# Mutations in a minibinder against a Halobacteria restriction endonuclease

Target sequence: MRPEIRRRDTWSFNEGREIVEKKGLKEELPAIAEAYIDYGGGNQYLSDRRELLDPLGWEQEVSVKFETTTDYDVVSRRASFDAYNDGVVVEHESGEQMRVNWHLMKMEIAHRDPNVFSMGRTADAGVLLIPSYVNFPTLGRTENDVQAVLEQYFDFSIPLFVWEYPTE

Starting binder sequence: GKFKLKLRDKEASEFLLPMLRDFVRLVKEFKEEGDEEVAPFAFFLKRFYEQFAENPKNKEAVEKELDKEELEFLRKVLESR

In silico complex, binder last:
Amino acid sequence: MRPEIRRRDTWSFNEGREIVEKKGLKEELPAIAEAYIDYGGGNQYLSDRRELLDPLGWEQEVSVKFETTTDYDVVSRRASFDAYNDGVVVEHESGEQMRVNWHLMKMEIAHRDPNVFSMGRTADAGVLLIPSYVNFPTLGRTENDVQAVLEQYFDFSIPLFVWEYPTE
Amino acid sequence: GKFKLKLRDKEASEFLLPMLRDFVRLVKEFKEEGDEEVAPFAFFLKRFYEQFAENPKNKEAVEKELDKEELEFLRKVLESR
């Protein structure tokens, strides 16, 4: 039996909201959410999203590369963040609750090891943009799952700002 | 850099077992779709499982939670680099 879920439109872990606000970036998050509503996350619309967001300073599809050392070799694995600006990594997720956990883990890895970025980037804070559960019932438990991951089951350190944005 | 994410609580729970099953299913879907993030997500799944299954009760619970196809896929992931 799951505990009763407390719902809210924003949530902050390790002062993530404060960091994003101090960087002056919180007020730009609606533009990112709108770009993903209009075009989705597919590569076929990447240029359209860039036209909307590049003028605001948000880089799209920022690559990271994870390297692990085995007994015999260094193995490289590639991933990306949806958007990036001034130490803030952003992931938008609208349909796959299970992908949310992967987004959190990418953010934590990049926070702990900035060498996964090229060009001297850092992940000072993460932003998770999720449509309101009112419009996406399957996501209605996402913030409870995020809280459990960050607070109960894993040793996360990244400052994180979760915004459940309205889609009405 | 090295992957340092640690599982804080290694006891089986109603949350962690379904979460691990969902990761197995999602990585399998990524592989079938040719998604470029399959490799790093599979690596995370491997690390998560290895920490969780250090407890024999958890390992047994995973074997009961997953179906045959999911278990076969997980085994392949665990055997990969």
């Amino acid at each position: 039996m799951r505990p009763e879920i407390r719902r809210r439109d924003t949530w902050s872990f390790n002062e993530g909201r404060e960091i994003v606000e101090k960087k002056g970036l919180k007020e730009e998050l609606p533009a990112i959410a709108e770009a993903y509503i209009d075009y989705g996350g597919g590569n076929q619309y990447l240029s359209d999203r860039r036209e909307l967001l590049d003028p605001l300073g948000w880089e799209q599809e920022v690559s990271v590369k994870f390297e692990t050392t085995t007994d015999y070799d260094v193995v490289s694995r590639r991933a990306s963040f949806d958007a990036y600006n001034d130490g803030v990594v952003v992931e938008h997720e609208s349909g796959e609750q299970m992908r949310v956990n992967w987004h959190l883990m990418k953010m934590e890895i990049a926070h702990r090891d900035p060498n996964v970025f090229s060009m001297g980037r850092t992940a000072d804070a993460g932003v998770l943009l999720i449509p309101s559960y009112v419009n996406f019932p399957t996501l209605g438990r996402t913030e409870n799952d995020v809280q459990a991951v960050l607070e109960q089951y894993f040793d996360f350190s990244i400052p994180l700002f979760v915004w459940e944005y309205p889609t009405e | 850099g090295k992957f340092k994410l640690k599982l804080r609580d290694k006891e089986a729970s109603e949350f962690l077992l379904p979460m691990l099953r969902d990761f197995v299913r999602l990585v399998k879907e990524f592989k079938e779709e040719g998604d470029e993030e399959v490799a790093p997500f599979a690596f995370f799944l491997k690390r998560f499982y290895e920490q969780f299954a250090e407890n024999p009760k958890n390992k047994e619970a995973v074997e009961k939670e997953l179906d045959k196809e999911e278990l076969e896929f997980l085994r392949k992931v665990l055997e990969s680099r």

The target is a restriction endonuclease from Halobacteria, possibly a single domain of it, and the binder has 81 residues. The site includes a helical stretch of the target bearing M98, R99, W102, M105 and K106, a loop and strand region from F66 to F81, and a segment around Y153, F154 and D155. The binder's N-terminal loop runs along this last segment, while its first two helices cover most of the remaining surface.

All structures and effects on binding are computed, so they are plausible estimates rather than measurements. Each trial mutates the best design so far, called the template, and is compared with it.

## Trial 1: L7I

The binder with L7I is predicted to outbind the template by a wide margin. In the N-terminal loop, leucine touches target Y153 and F154, whereas isoleucine touches only F154. Elsewhere, binder E29 gains a salt bridge to target R99, and binder R8 and A39 lose hydrogen bonds to target E151 and R77, respectively. The β-branched side chain may suit an extended loop, although the contacts do not explain so large a gain. L7I is carried forward.

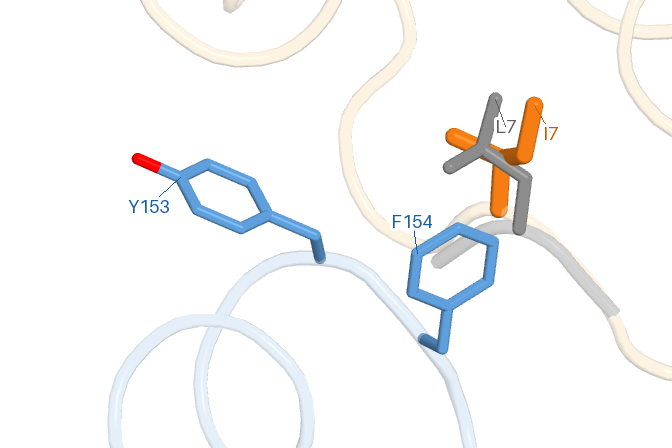
L7I beside target Y153 and F154, with the old side chain gray, the new one orange and target residues blue. Only one of the repeated predictions is pictured each time, with dashes for its possible hydrogen bonds; the text follows the consensus of the predictions, so the two can differ.

## Trial 2: K6N and P40V

Predicted binding after K6N and P40V is far worse than that of the template, and the variant cannot be placed reliably. Binder K6 pairs its backbone with target D155, and P40, in helix 2, rests against target F66, R77 and W102. Losing proline may reshape the start of that helix, but either mutation could be responsible. Neither is kept.

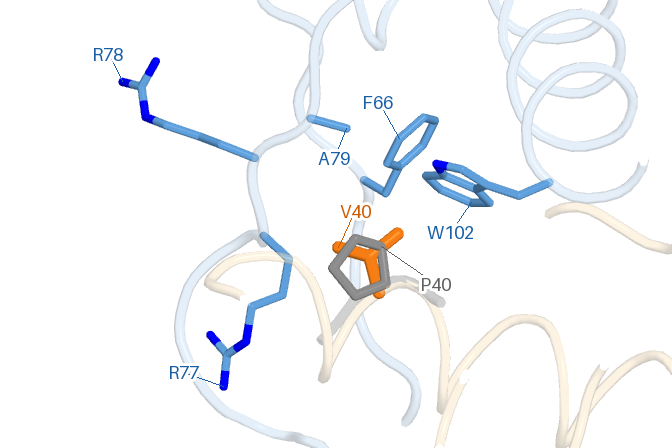
P40V with target F66, R77, R78, A79 and W102.

## Trial 3: L26F

The modelled interaction of the L26F variant loses much of its strength against the template. Binder L26, in helix 1, lies against target M98 and R99; with phenylalanine, no dependable arrangement emerges. Both side chains are hydrophobic, which suggests that the ring's size or shape fits poorly. Leucine stays.

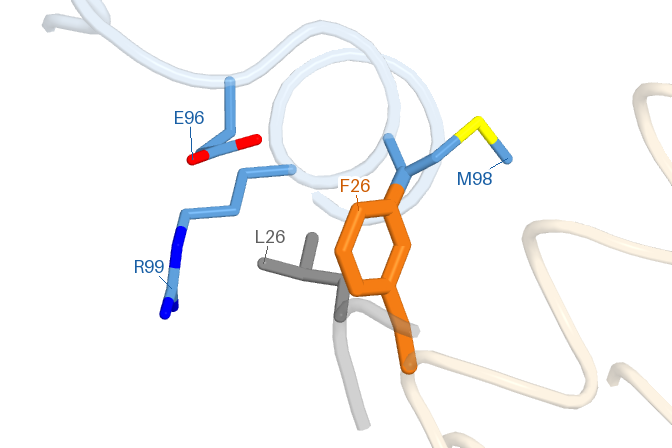
L26F near target E96, M98 and R99.

## Trial 4: F3H and L26D

Swapped into the template, F3H and L26D severely impair predicted binding and leave the binder's position uncertain. Binder F3 normally touches target I109, and binder L26 meets target M98 and R99. Both replacements are more polar and probably weaken hydrophobic packing, even though aspartate could in principle pair with arginine. The template is unchanged.

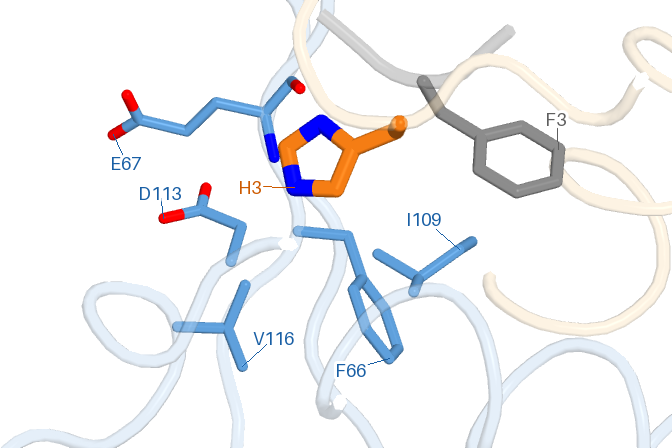
F3H with target F66, E67, I109, D113 and V116.

## Trial 5: I7M

The binder with I7M is expected to fall far short of the template. Binder I7 sits against target F154, but the methionine variant has no well-defined binding mode. Since leucine also fares worse here, the position seems to depend on isoleucine's shape as well as its hydrophobicity. Isoleucine is retained.

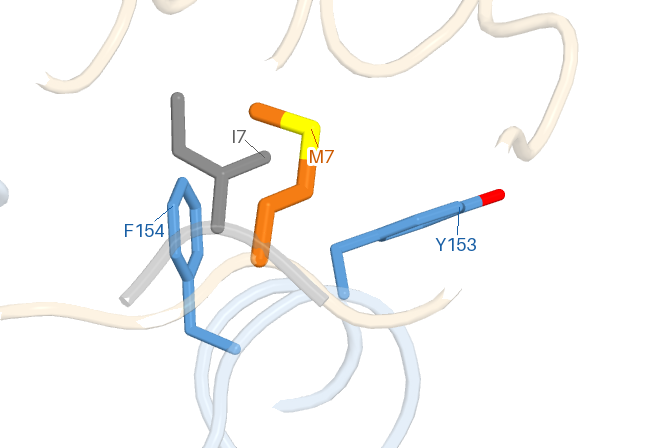
I7M beside target Y153 and F154.

## Trial 6: R8K and M19I

After R8K and M19I, computed binding is much poorer than the template's, with no trustworthy placement. Binder R8 lies along target Q152 to D155 and hydrogen-bonds to the backbone there, while binder M19 reaches from helix 1 to target M98, N101 and F154. The mutations preserve charge and hydrophobicity but alter shape, and this trial cannot separate their effects. The pair is dropped.

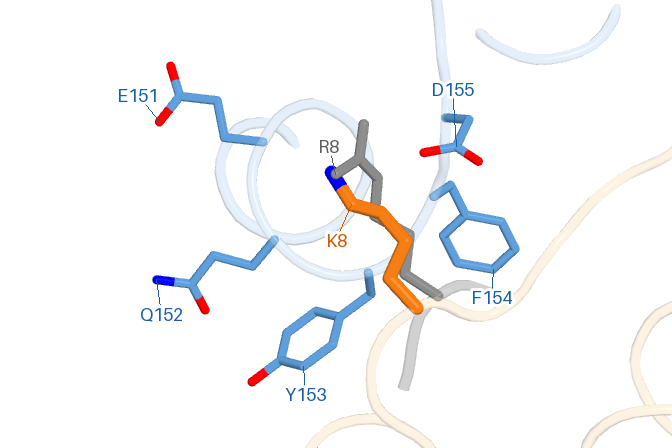
R8K along target E151 to D155.

## Trial 7: I7A and F43V

The interaction made by the I7A and F43V variant is predicted to be far weaker than the template's, and its geometry is unresolved. Binder I7 contacts target F154, and F43, in helix 2, contacts target T68 and R77. Shortening both side chains plausibly leaves gaps in separate parts of the interface. Neither is adopted.

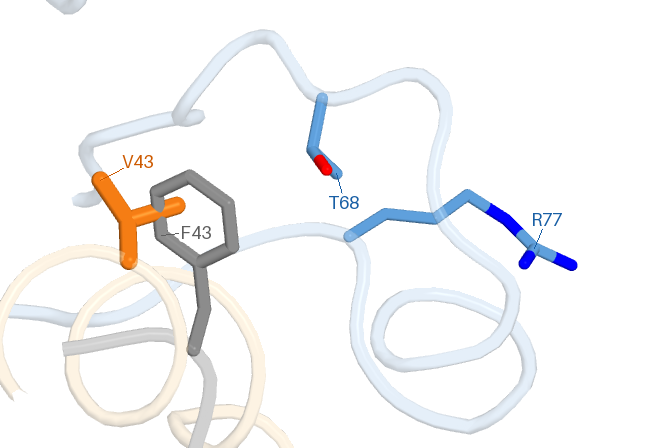
F43V beside target T68 and R77.

## Trial 8: D22I

Introduced into the template, D22I sharply reduces predicted binding. Binder D22, in helix 1, touches target M98, which might seem a good partner for isoleucine, yet no reliable complex results. The contact does not explain the loss; a small polar side chain may suit this position better. Aspartate remains.

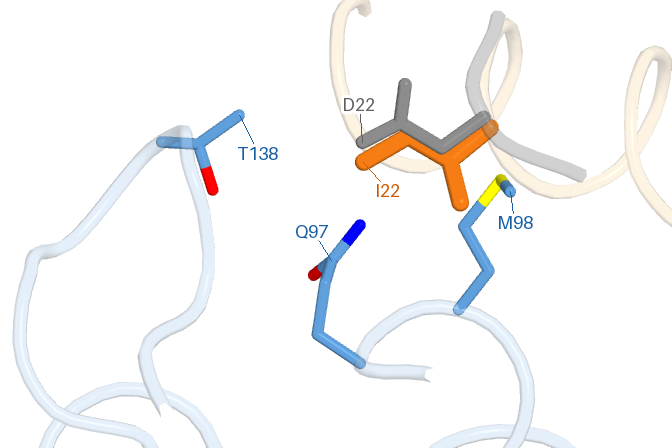
D22I near target Q97, M98 and T138.

## Trial 9: D9V and E37K

The binder with D9V and E37K greatly underperforms the template in the prediction and finds no settled position. Binder D9 only grazes target Q152 and Y153. Binder E37, in helix 2, forms a salt bridge with target K106 and hydrogen bonds with target W102 and the S80 backbone. Lysine would bring like charges together, making E37K the likelier cause, though it is not isolated. Both are discarded.

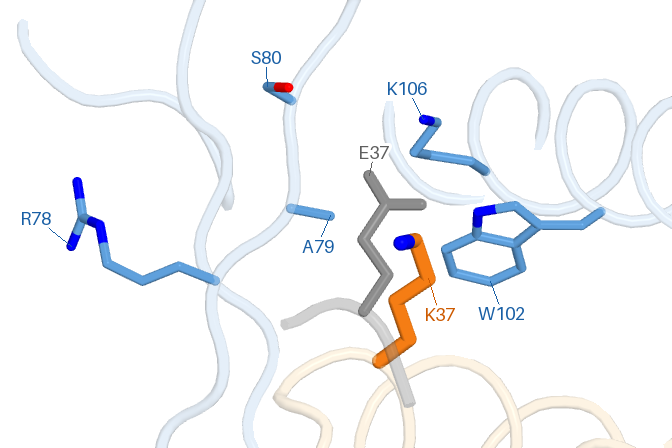
E37K with target R78, A79, S80, W102 and K106.

## Trial 10: L26N and F48Y

Binding after L26N and F48Y is predicted to be much worse than that of the template, with no credible docking. Asparagine puts a polar amide where binder L26 meets target M98 and R99, and tyrosine adds a hydroxyl where F48, in helix 2, meets target F154. Burying either group without a partner could be costly. The template stands.

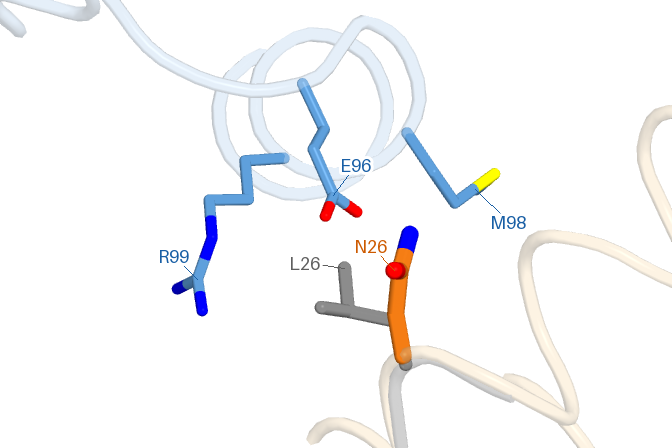
L26N near target E96, M98 and R99, with the variant superimposed on the earlier design's pose.

## Trial 11: F15I

The F15I variant's computed interaction is far weaker than the template's. Binder F15, in helix 1, rests on target Y153, and the variant cannot be positioned with confidence. Isoleucine probably cannot reproduce this aromatic packing, and β-branching may also suit the helix less well. Phenylalanine is kept.

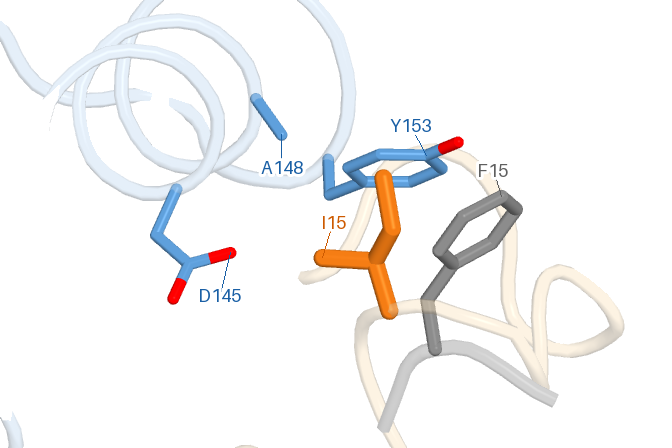
F15I with target D145, A148 and Y153.

## Trial 12: M19I

On its own, M19I strongly impairs modelled binding relative to the template and leaves the complex ill defined. Flexible methionine reaches target M98, N101 and F154, a span that the shorter, branched isoleucine may be unable to cover. This mutation could therefore account for the loss in trial 6 without any contribution from R8K. Methionine stays.

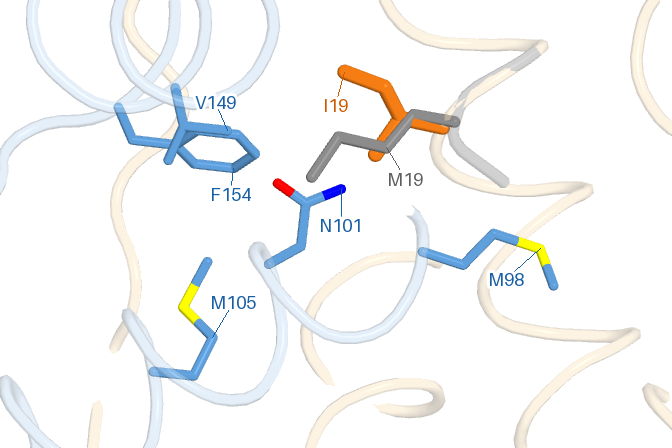
M19I among target M98, N101, M105, V149 and F154.

## Trial 13: E33R and E37K

The binder with E33R and E37K is predicted to trail the template by far, and its placement is unreliable. Binder E33, in helix 1, brushes target R99, while binder E37 pairs with target K106. Both mutations put positive charge near positive target residues, so repulsion is a reasonable inference, as in trial 9. Neither is retained.

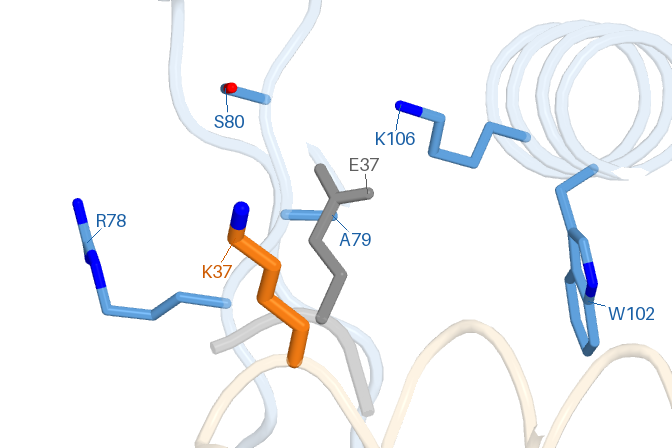
E37K beside target R78, A79, S80, W102 and K106.

## Trial 14: R8K and F41L

Predicted binding after R8K and F41L is far better than that of the template. Binder K8 keeps the backbone pairing with target Y153 and hydrogen-bonds to the backbone of target E151 instead of F154. In helix 2, L41 touches target W102, as phenylalanine does. Binder F23 moves from target M98 to N101 and W102, binder M19 also leaves M98, and binder E36 reaches target R78.

The smaller leucine may let the helices settle around target W102, but neither mutation is tested alone. Both are carried forward.

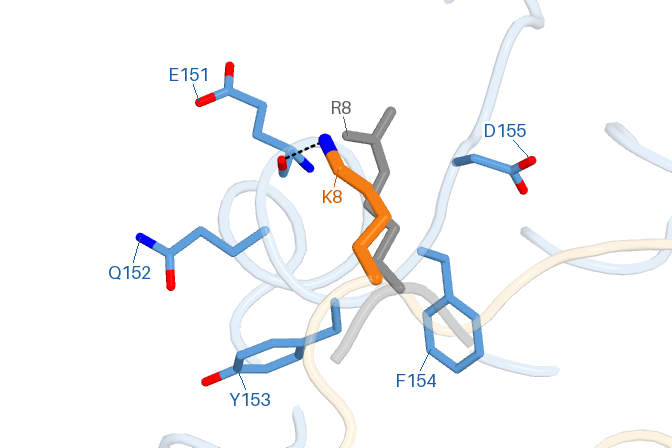
R8K with target E151, Q152, Y153, F154 and D155.

## Trial 15: F48N and R81I

The modelled interaction of the F48N and R81I variant loses considerable strength against the template. Binder N48 fails to maintain phenylalanine's contact with target F154. At the binder's C-terminus, I81 touches target Y72, replacing a backbone hydrogen bond to target D71. Binder E36 and A42 also lose their packing against target R78 and Y72, respectively. Uncovering target F154 may contribute, though the effects are confounded. Both mutations are rejected.

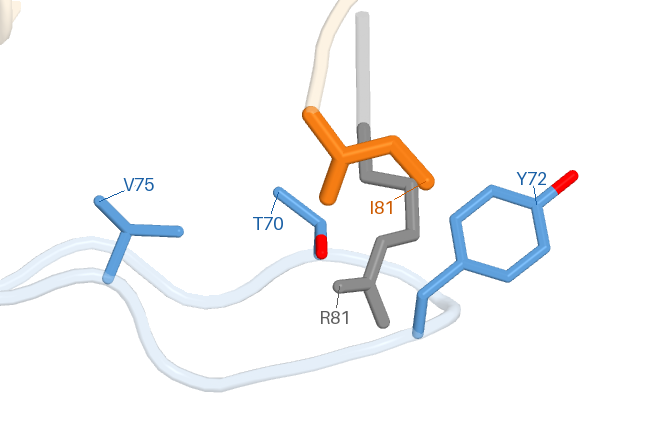
R81I near target T70, Y72 and V75, with the old binder superimposed on the new pose.

## Trial 16: E37W and F73V

Swapped into the template, E37W and F73V boost predicted binding. Binder W37 gives up the salt bridge to target K106 and the hydrogen bond to W102, but still bonds to the target S80 backbone. It nestles among target V64, A79, F81, W102, K106 and F117. In helix 4, binder F73 only skims target Y72, and valine makes no lasting contact.

The indole appears to fill a largely hydrophobic pocket that glutamate leaves partly empty, although the gain belongs to the pair. Both enter the template.

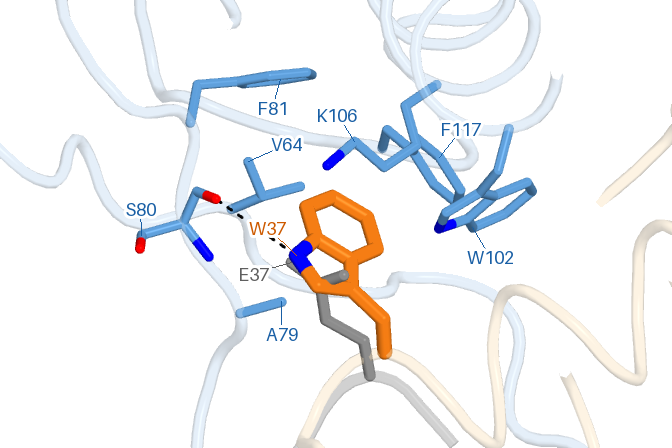
E37W among target V64, A79, S80, F81, W102, K106 and F117.

## Trial 17: L5D and I7V

The binder with L5D and I7V is expected to underperform the template severely. Binder L5 contacts target E108, F154 and F156, and binder I7 contacts F154; neither replacement holds a stable contact. The binder shifts, and its K4 lets go of target R112 and D113. A carboxylate near target E108 and the aromatic rings, together with a shorter residue 7, probably loosens the loop. Neither mutation is kept.

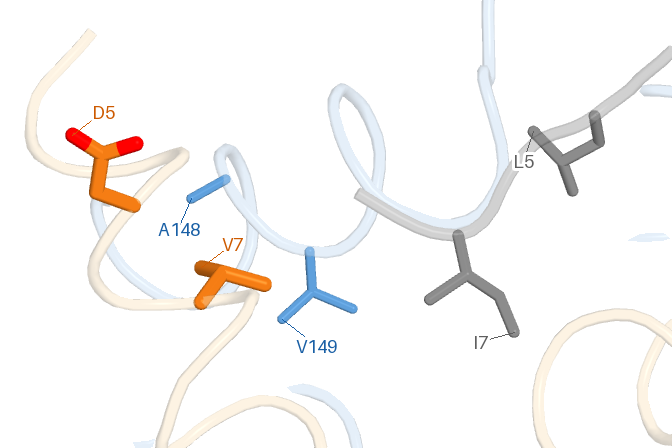
L5D and I7V with target A148 and V149, the old binder superimposed on the new pose.

## Trial 18: K6R and D22E

Computed binding after K6R and D22E is far worse than that of the template. Binder R6 keeps the backbone bonds to target D155 and adds a salt bridge, while binder E22 still touches target M98. However, binder K4 loses its backbone hydrogen bond and packing with target D113, and binder A39 leaves target F66. These changes do not clearly explain so large a drop. The template is retained.

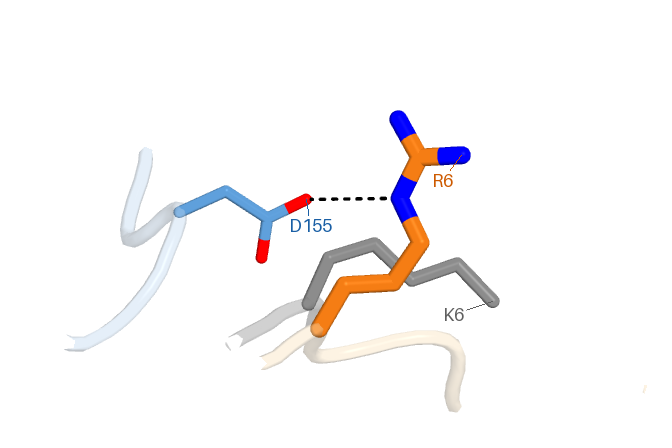
K6R beside target D155.

## The design with L7I, R8K, E37W, F41L and F73V

The best design overall comes from trial 16. It is predicted to bind far better than the starting binder, and its interface is modelled with confidence.

Final binder sequence: GKFKLKIKDKEASEFLLPMLRDFVRLVKEFKEEGDEWVAPLAFFLKRFYEQFAENPKNKEAVEKELDKEELEVLRKVLESR

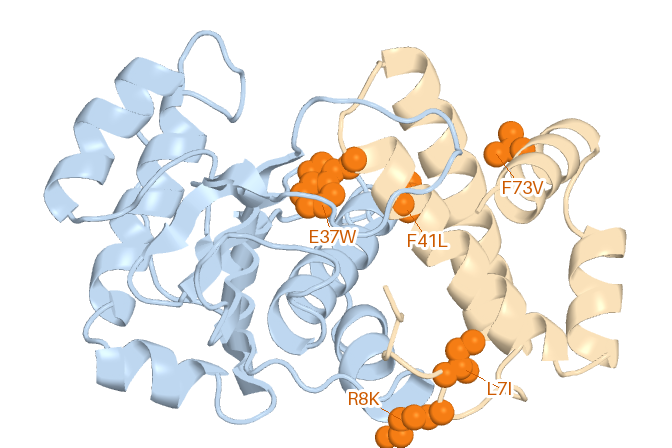
The final complex, with the target pale blue, the binder pale orange and side chains that differ from the start as orange spheres.

## What the target wants from a binder

Along target Y153 to F156, the predictions favor a loop that pairs its backbone through binder positions 6 and 8, both lysine in the best design, with leucine at 5 and specifically isoleucine at 7. An aromatic ring at binder position 15 and flexible methionine at 19 cover target Y153 and F154, joined by binder F48.

Around target W102, they favor hydrophobic packing from binder F23, L26, P40, L41 and F44, with a tryptophan at 37 that fills the adjoining pocket and bonds to the target S80 backbone. Support for K8, L41 and W37 comes from paired mutations. Acidic binder residues at 29, 33 and 36 complement target R99 and R77.

The predictions disfavor leucine or methionine at binder position 7, isoleucine at 15, 19 or 22, and phenylalanine at 26. Paired mutations also argue, less directly, against positive charge at 33 or 37, more polar residues at 3, 5, 26 or 48, and valine at 40 or 43. Side-chain shape appears to matter throughout, and neither a conservative substitution nor an added salt bridge ensures that predicted binding is preserved.